Mutating a minibinder against an anti-sigma factor antagonist

The target, an anti-sigma factor antagonist from Bailinhaonella thermotolerans: MDVSVVRRTADSAELRVCGEVDISTAGVLRMRLHREIDGGRRRLVVDFSGVRFCDASGLRVLVATRNRLLRIGGSLRLSGVSDNLRKILRLTGLEGVFPPTPIPVRP

The starting binder, 82 residues long: SRRERRKEALEKLLERAAEAAKKGKLSEKEIKKFAKAIAVFLDGMDSEDFLDVLEDFRDEYEDYDDVRSGLRRIFYAALQAD

Folding the sequences together gives this model.
Amino acid sequence: MDVSVVRRTADSAELRVCGEVDISTAGVLRMRLHREIDGGRRRLVVDFSGVRFCDASGLRVLVATRNRLLRIGGSLRLSGVSDNLRKILRLTGLEGVFPPTPIPVRP
Amino acid sequence: SRRERRKEALEKLLERAAEAAKKGKLSEKEIKKFAKAIAVFLDGMDSEDFLDVLEDFRDEYEDYDDVRSGLRRIFYAALQAD
């Protein structure tokens, strides 16, 4: 799993995640996202278009990060969510927690 | 198989949660109990297996406001467990 910063400002960042998010990689994802918050970012966008697999450990990181951001008046958004992950978010009621963002078509 | 037994166990837990929700017996305490139990089965569960289980409850989830509200609260609590 790889995490890269696509863009960053004083109070916002967009990060791209590629590969598999599971129990072995979720800790690294948590660290990378929370490091941006520690650095002063309050608004994060996480691009999931390169994510091939995400289990409940990955979802827990996203929920925990979003909740931390809400406590400081910030936000977390997801982009590039796969059809399967979108169905899971819808059926578990997390679509309102992670509202969809428009993304370009990707190869 | 172990994979299929795990899916069946999660399905049974969700059935019990849905019944409790329909009967108005899904208190905050019950939500935490279900969330803790469900979190055990979610750890390491393939997203396709998880979706399969959720699809079995799609009609019930969409047809009953009590079930939809209750299961959303349970899943949110299960994903916060740490």

The site on the target spans two helical stretches, A56 to N67 and N84 to T92, and the loops beside them. It mixes nonpolar residues, including F53, A56, L59, I88, L91 and L94, with charged ones such as D55, R60 and K87. Nothing here is measured in a lab: structures and outcomes alike are computed predictions. Each variant is made from, and compared with, the working design, meaning the best so far. Mutations always refer to the binder.

1. Binder A81, in the end loop, grazes target R60. Is A81L a gain or a loss for binding? Prediction: seemingly neither, and the mutation is not kept. L81 hydrogen-bonds to target R60 through its backbone, so the larger side chain probably adds little.

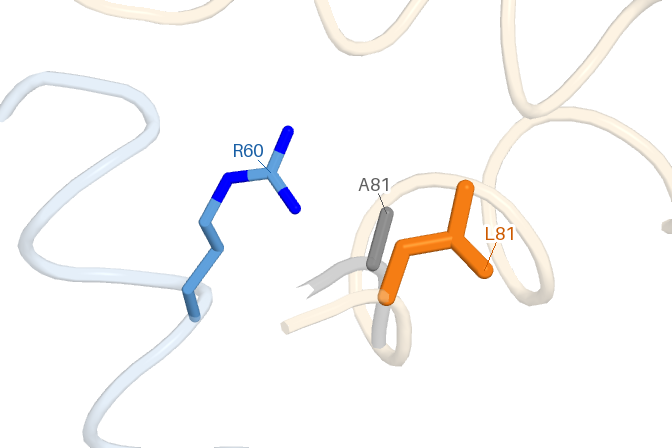
A81L beside target R60, with the old side chain in gray, the new one in orange and the target's residues in blue. In every panel, a dashed line is a polar contact in that particular model; some don't hold up in repeat predictions, and the text doesn't count them.

2. Binder L42, in helix 2, rests on target A56. Does L42K strengthen or weaken the complex? Prediction: it weakens it greatly. No reliable bound arrangement emerges, plausibly because a charged lysine suits this nonpolar spot poorly.

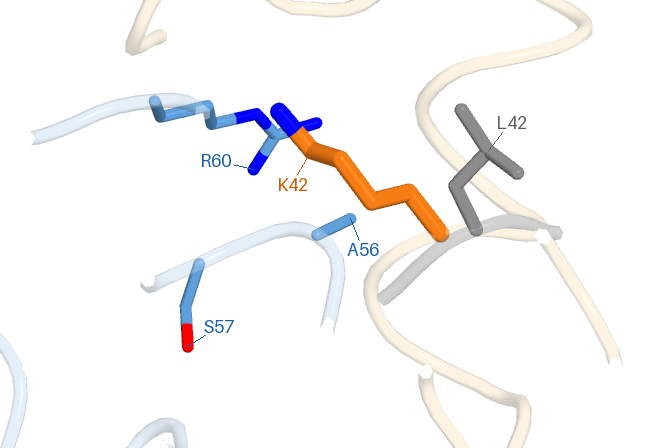
L42K overlaid on the earlier design's pose, with target A56, S57 and R60.

3. Binder E48, in helix 3, brushes target N84. Is binding tighter, looser or the same with E48Y? Prediction: about the same, so the working design stands. Y48 lies against target F53, but this aromatic contact brings no evident benefit.

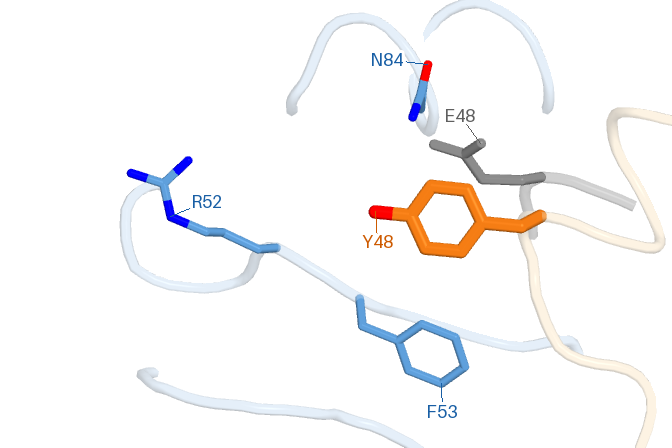
E48Y with target R52, F53 and N84.

4. Binder loop residue D43 forms a salt bridge with target R60. Would D43L be a gain or a loss? Prediction: a gain, and it becomes the working design. L43 settles against target S57, while binder Y61 loses its hydrogen bond and packing with target L91. An exposed salt bridge competes with water and may be worth less here than leucine's packing.

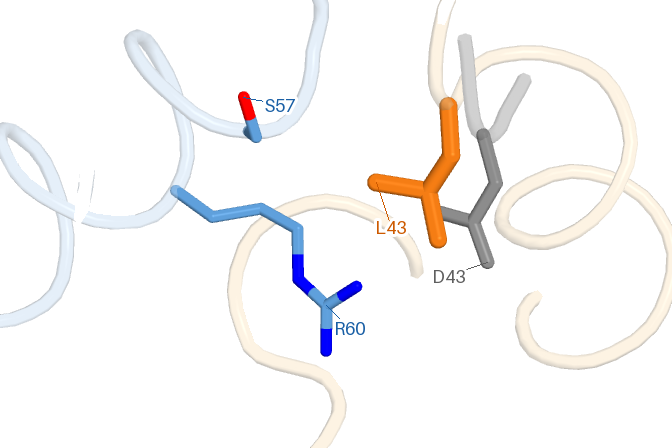
D43L with target S57 and R60.

5. Binder loop residue D46 leans on target F53, and Q80 in helix 4 skims target V63 and N67. Do D46S and Q80S strengthen or weaken the complex? Prediction: they strengthen it, and both join D43L in the working design. The serines keep the same partners, so the contacts explain neither the gain nor which mutation supplies it.

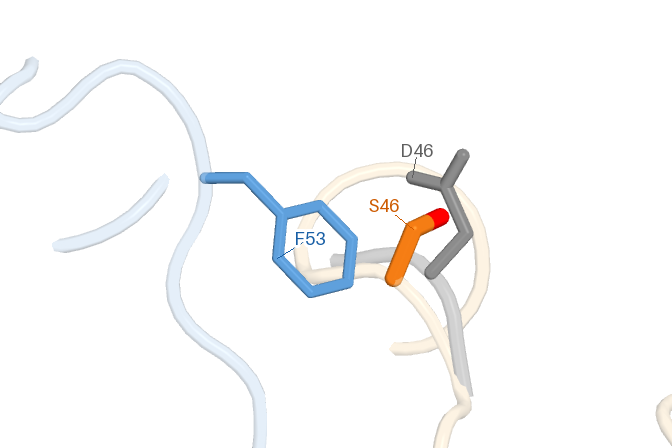
D46S with target F53.

6. Binder S47, in helix 3, lightly touches target F53, C54 and I88. Y76, in helix 4, hydrogen-bonds to target N67 and covers target L94 and V97. What is the verdict on S47G with Y76V? Prediction: much looser binding. G47 just reaches target C54, D55 and I88, and V76 only grazes target T92, G93 and L94, although binder Y61 regains its hold on target L91. Losing tyrosine's reach is a plausible cost, but glycine may also destabilize its helix.

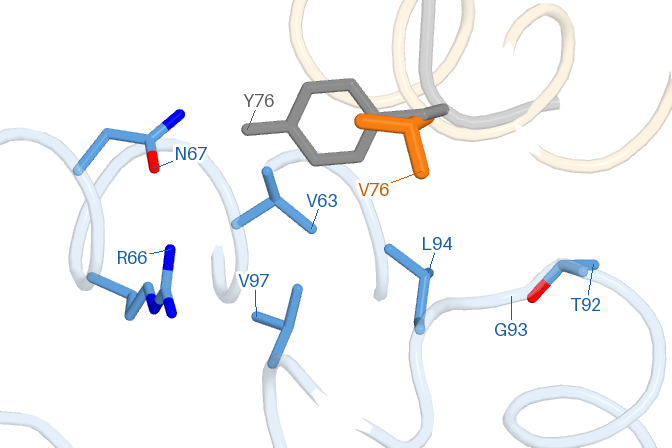
Y76V with target V63, R66, N67, T92, G93, L94 and V97.

7. Binder L42 sits on target A56, binder L43 now only brushes target I23, and F75 in helix 4 presses on target T92. Are L42V, L43I and F75K together a gain or a loss? Prediction: a large loss. The binder cannot be placed with confidence. A charge replacing the ring is one suspect, though the two branched side chains could also fit poorly.

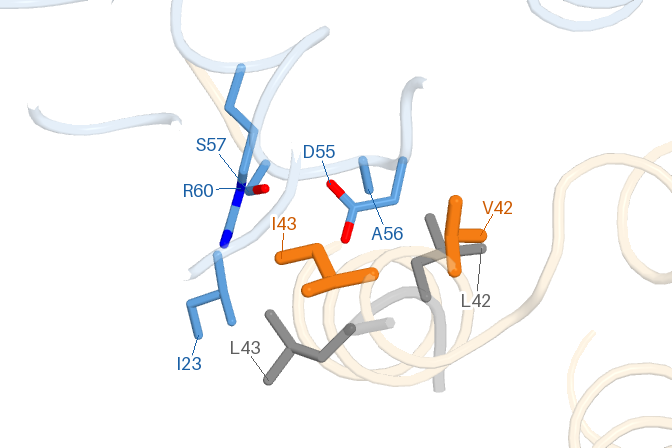
L43I and L42V overlaid on the earlier design's pose, with target I23, D55, A56, S57 and R60.

8. Binder R58, in helix 3, makes slight contact with target L91. Does R58H strengthen or weaken the complex? Prediction: it weakens it. H58 packs against target L91 and hydrogen-bonds to its backbone, but binder R72 loses its bond to the backbone of target R90. That loss may outweigh the local gain.

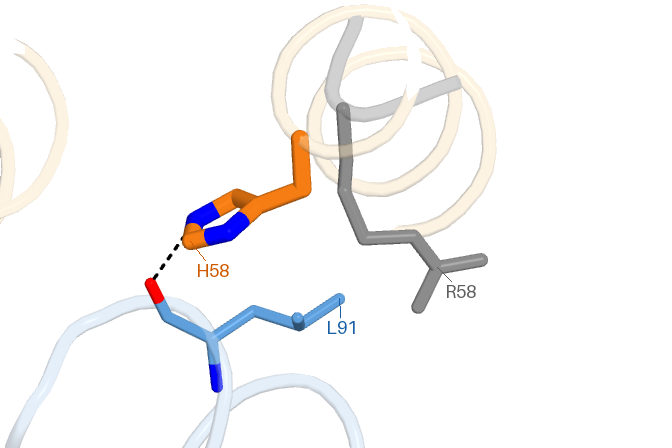
R58H with target L91.

9. Binder L54, in helix 3, nestles against target I88, L91 and T92, and binder F75 also meets that threonine. Is binding tighter, looser or the same with L54Q and F75E? Prediction: far looser, with no dependable model of the complex. Both mutations put polar groups against a largely nonpolar patch, where shedding water is probably costly.

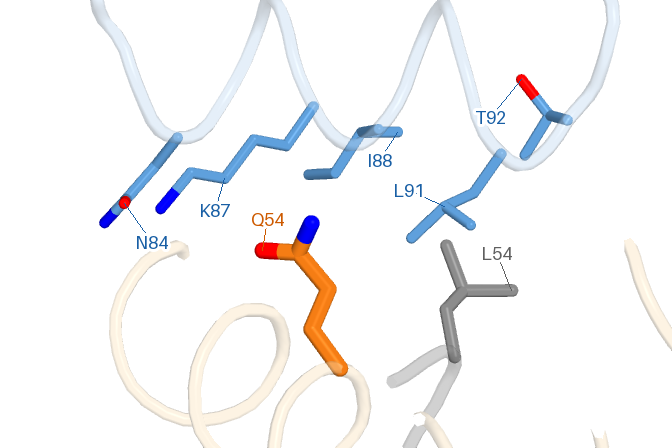
L54Q overlaid on the earlier design's pose, with target N84, K87, I88, L91 and T92.

10. Binder L42 contacts target A56, and binder loop residue G44 grazes target F53 and D55. Is L42I with G44Y a gain or a loss? Prediction: a heavy loss. I42 meets target A56 and R60, while Y44 finds no lasting partner. Binder S47 and R58 gain packing on target D55 and L91 respectively, but binder F50 loses target T92 and binder L54 loses target I88. Either mutation might be shifting helix 3.

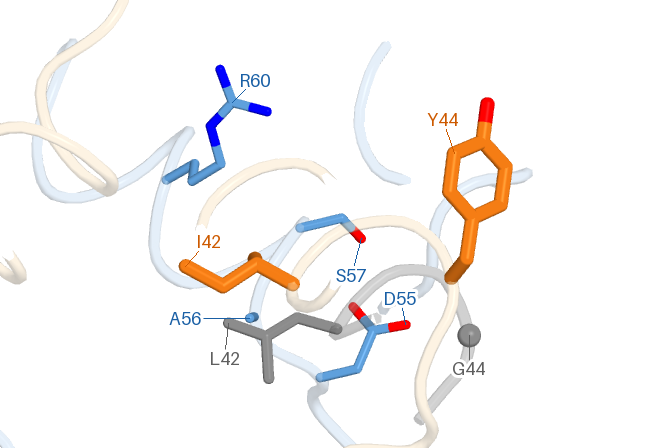
L42I and G44Y with target D55, A56, S57 and R60.

11. Binder E55, in helix 3, skims target K87 and L91, binder R58 skims that same leucine, and binder F75 rests on target T92. Do E55S, R58E and F75L strengthen or weaken the complex? Prediction: they weaken it. S55 grazes target L91, E58 packs against it, and L75 keeps target T92. Binder L43 gains packing on target I23, and binder L79 trades target L94 for T92. Binder L54 loses target I88 and binder R72 loses its bond to target R90, which may account for the decline.

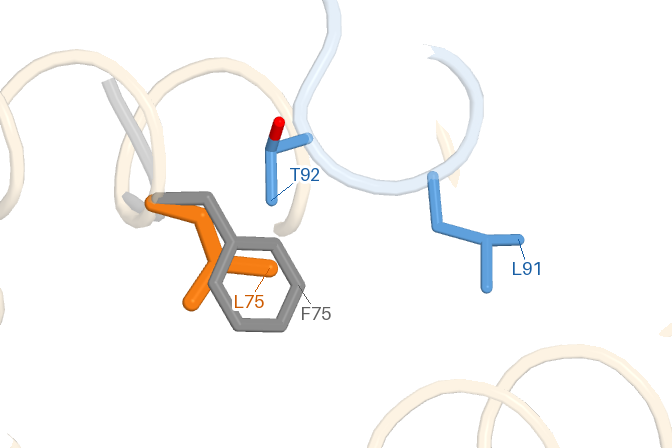
F75L with target L91 and T92.

12. Binder L42 lies on target A56, and binder A81 brushes target R60. What is the verdict on L42D with A81D? Prediction: much looser binding. D42 sits close to target D55, while D81 still only brushes target R60. Binder S46 loses target F53, and binder R58 gains packing on target L91. Repulsion between the neighboring aspartates is a likely contributor.

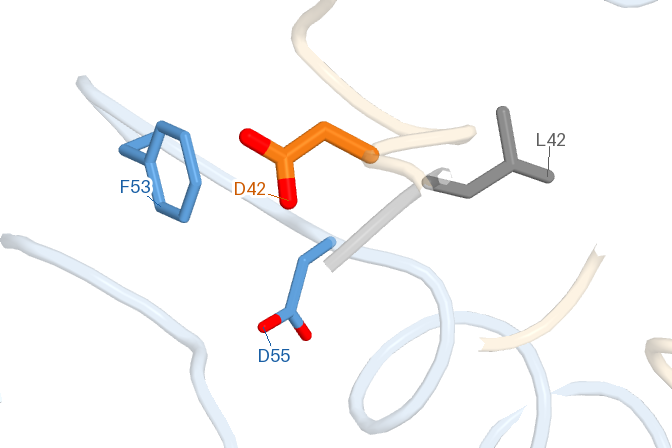
L42D with target F53 and D55, the old binder overlaid on the new pose.

13. Binder S47 lightly touches target F53, C54 and I88, and F50, also in helix 3, presses on target I88 and T92. Are S47A and F50A a gain or a loss? Prediction: a large loss. A47 grazes target C54 and I88, and A50 scarcely reaches the latter. Binder L42 loses target A56, though binder L43 gains target S57. Removing the ring probably leaves a gap, but this pair cannot separate the two effects.

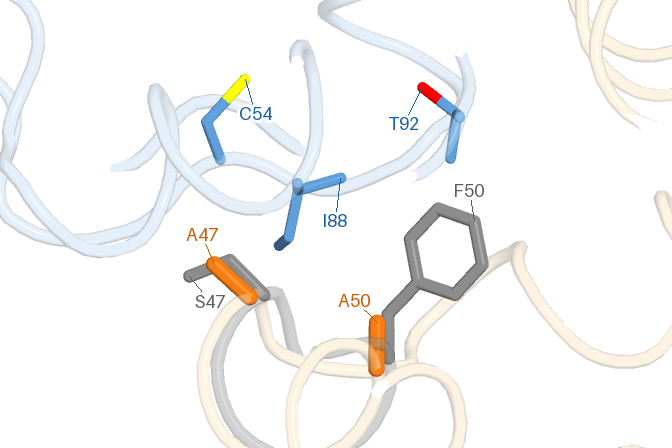
S47A and F50A with target C54, I88 and T92.

14. Binder A39, in helix 2, just reaches target R60, while binder K12 in helix 1 and D82 at the chain's end have no steady target contact. Do K12E, A39L and D82Q strengthen or weaken the complex? Prediction: they strengthen it greatly, and all three enter the working design. L39 packs against target R60, Q82 grazes it, and E12 stays off the interface. Binder L43 now lies on target A56 and S57. Leucine may suit the nonpolar stem of the arginine, although no variant isolates its share.

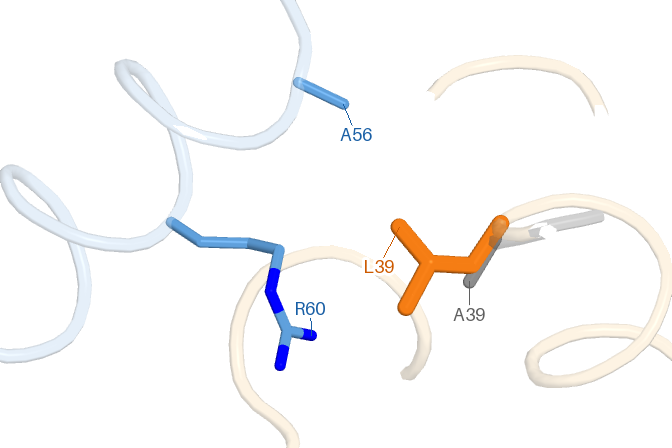
A39L with target A56 and R60.

15. Binder F50 still covers target I88 and T92. Is binding tighter, looser or the same with F50A alone? Prediction: far looser, and no convincing bound position is found. This single mutation shows that the ring matters, probably by filling nonpolar space and perhaps by supporting the binder's own fold.

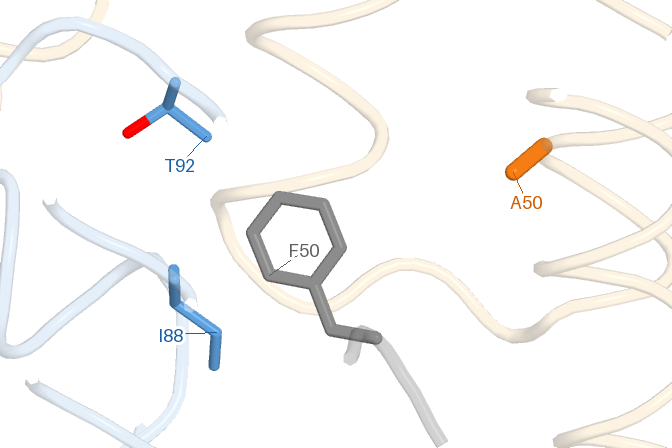
F50A overlaid on the earlier design's pose, with target I88 and T92.

16. Binder S47 now skims target C54, N84 and I88, and binder E48 brushes target N84. Is S47G with E48R a gain or a loss? Prediction: a large loss. The modelled complex is too uncertain to supply contacts. Both variants carrying S47G fare badly, which fits glycine loosening helix 3, but the charge reversal could also be responsible here.

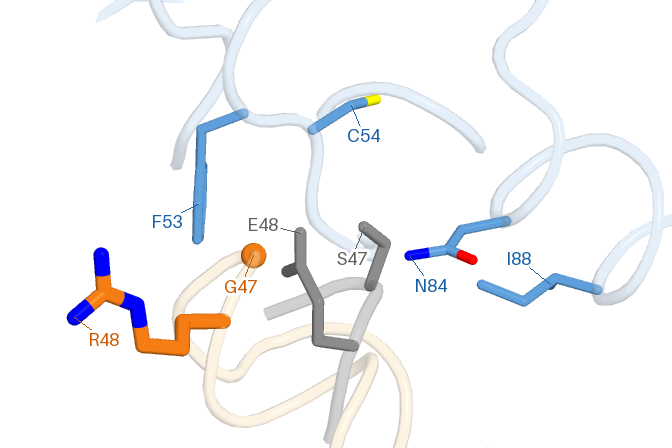
S47G and E48R overlaid on the earlier design's pose, with target F53, C54, N84 and I88.

17. Binder S27 in a loop and I38 in helix 2 lack steady target contacts, while binder Y76 hydrogen-bonds to target N67 and rests on target L94. Do S27T, I38V and Y76V strengthen or weaken the complex? Prediction: they weaken it greatly, leaving no trustworthy placement. Y76V is again part of a large loss, which points to the tyrosine, though the other mutations might disturb the fold.

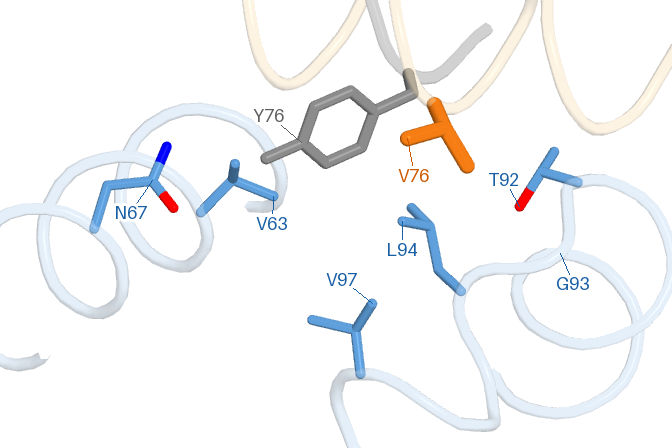
Y76V with target V63, N67, T92, G93, L94 and V97.

The best design overall is variant 14, which carries K12E, A39L, D43L, D46S, Q80S and D82Q. Its interface is confidently modelled, and it is predicted to bind far better than the starting binder.

Its sequence: SRRERRKEALEELLERAAEAAKKGKLSEKEIKKFAKAILVFLLGMSSEDFLDVLEDFRDEYEDYDDVRSGLRRIFYAALSAQ

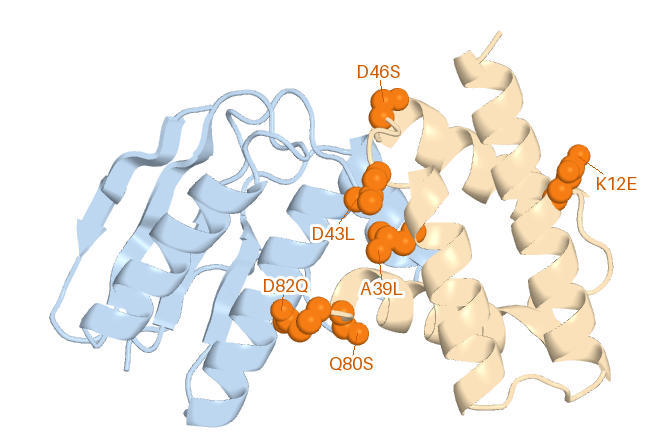
The final complex, with the target in pale blue, the binder in pale orange and the side chains that differ from the start as orange spheres.

What does this target want from a binder? The predictions favor nonpolar side chains along both helical stretches. On one, binder leucines 39, 42, 43 and 79 cover target A56, S57, L59 and R60, and leucine at 43 is preferred to a salt-bridging aspartate. On the other, binder F50, L51, L54 and F75 cover the surface around target I88, L91 and T92. Single mutations support L42, L43 and F50 most directly, while the rest is inferred from contacts or combined changes.

Around this core, the best model has binder S46 against target F53 and several hydrogen bonds: binder Y76 to target N67, binder R72 to the backbone of target R90, and the backbones of binder G44 and A81 to target D55 and R60 respectively.

In the binder, the predictions disfavor a charge at 42, alanine at 50 and histidine at 58. Less certainly, since these come only in combinations, they disfavor polar or charged side chains at 54 and 75, tyrosine at 44, glycine at 47 and valine at 76. They favor adding packing while keeping the core in place, since a new contact alone does not ensure a predicted gain.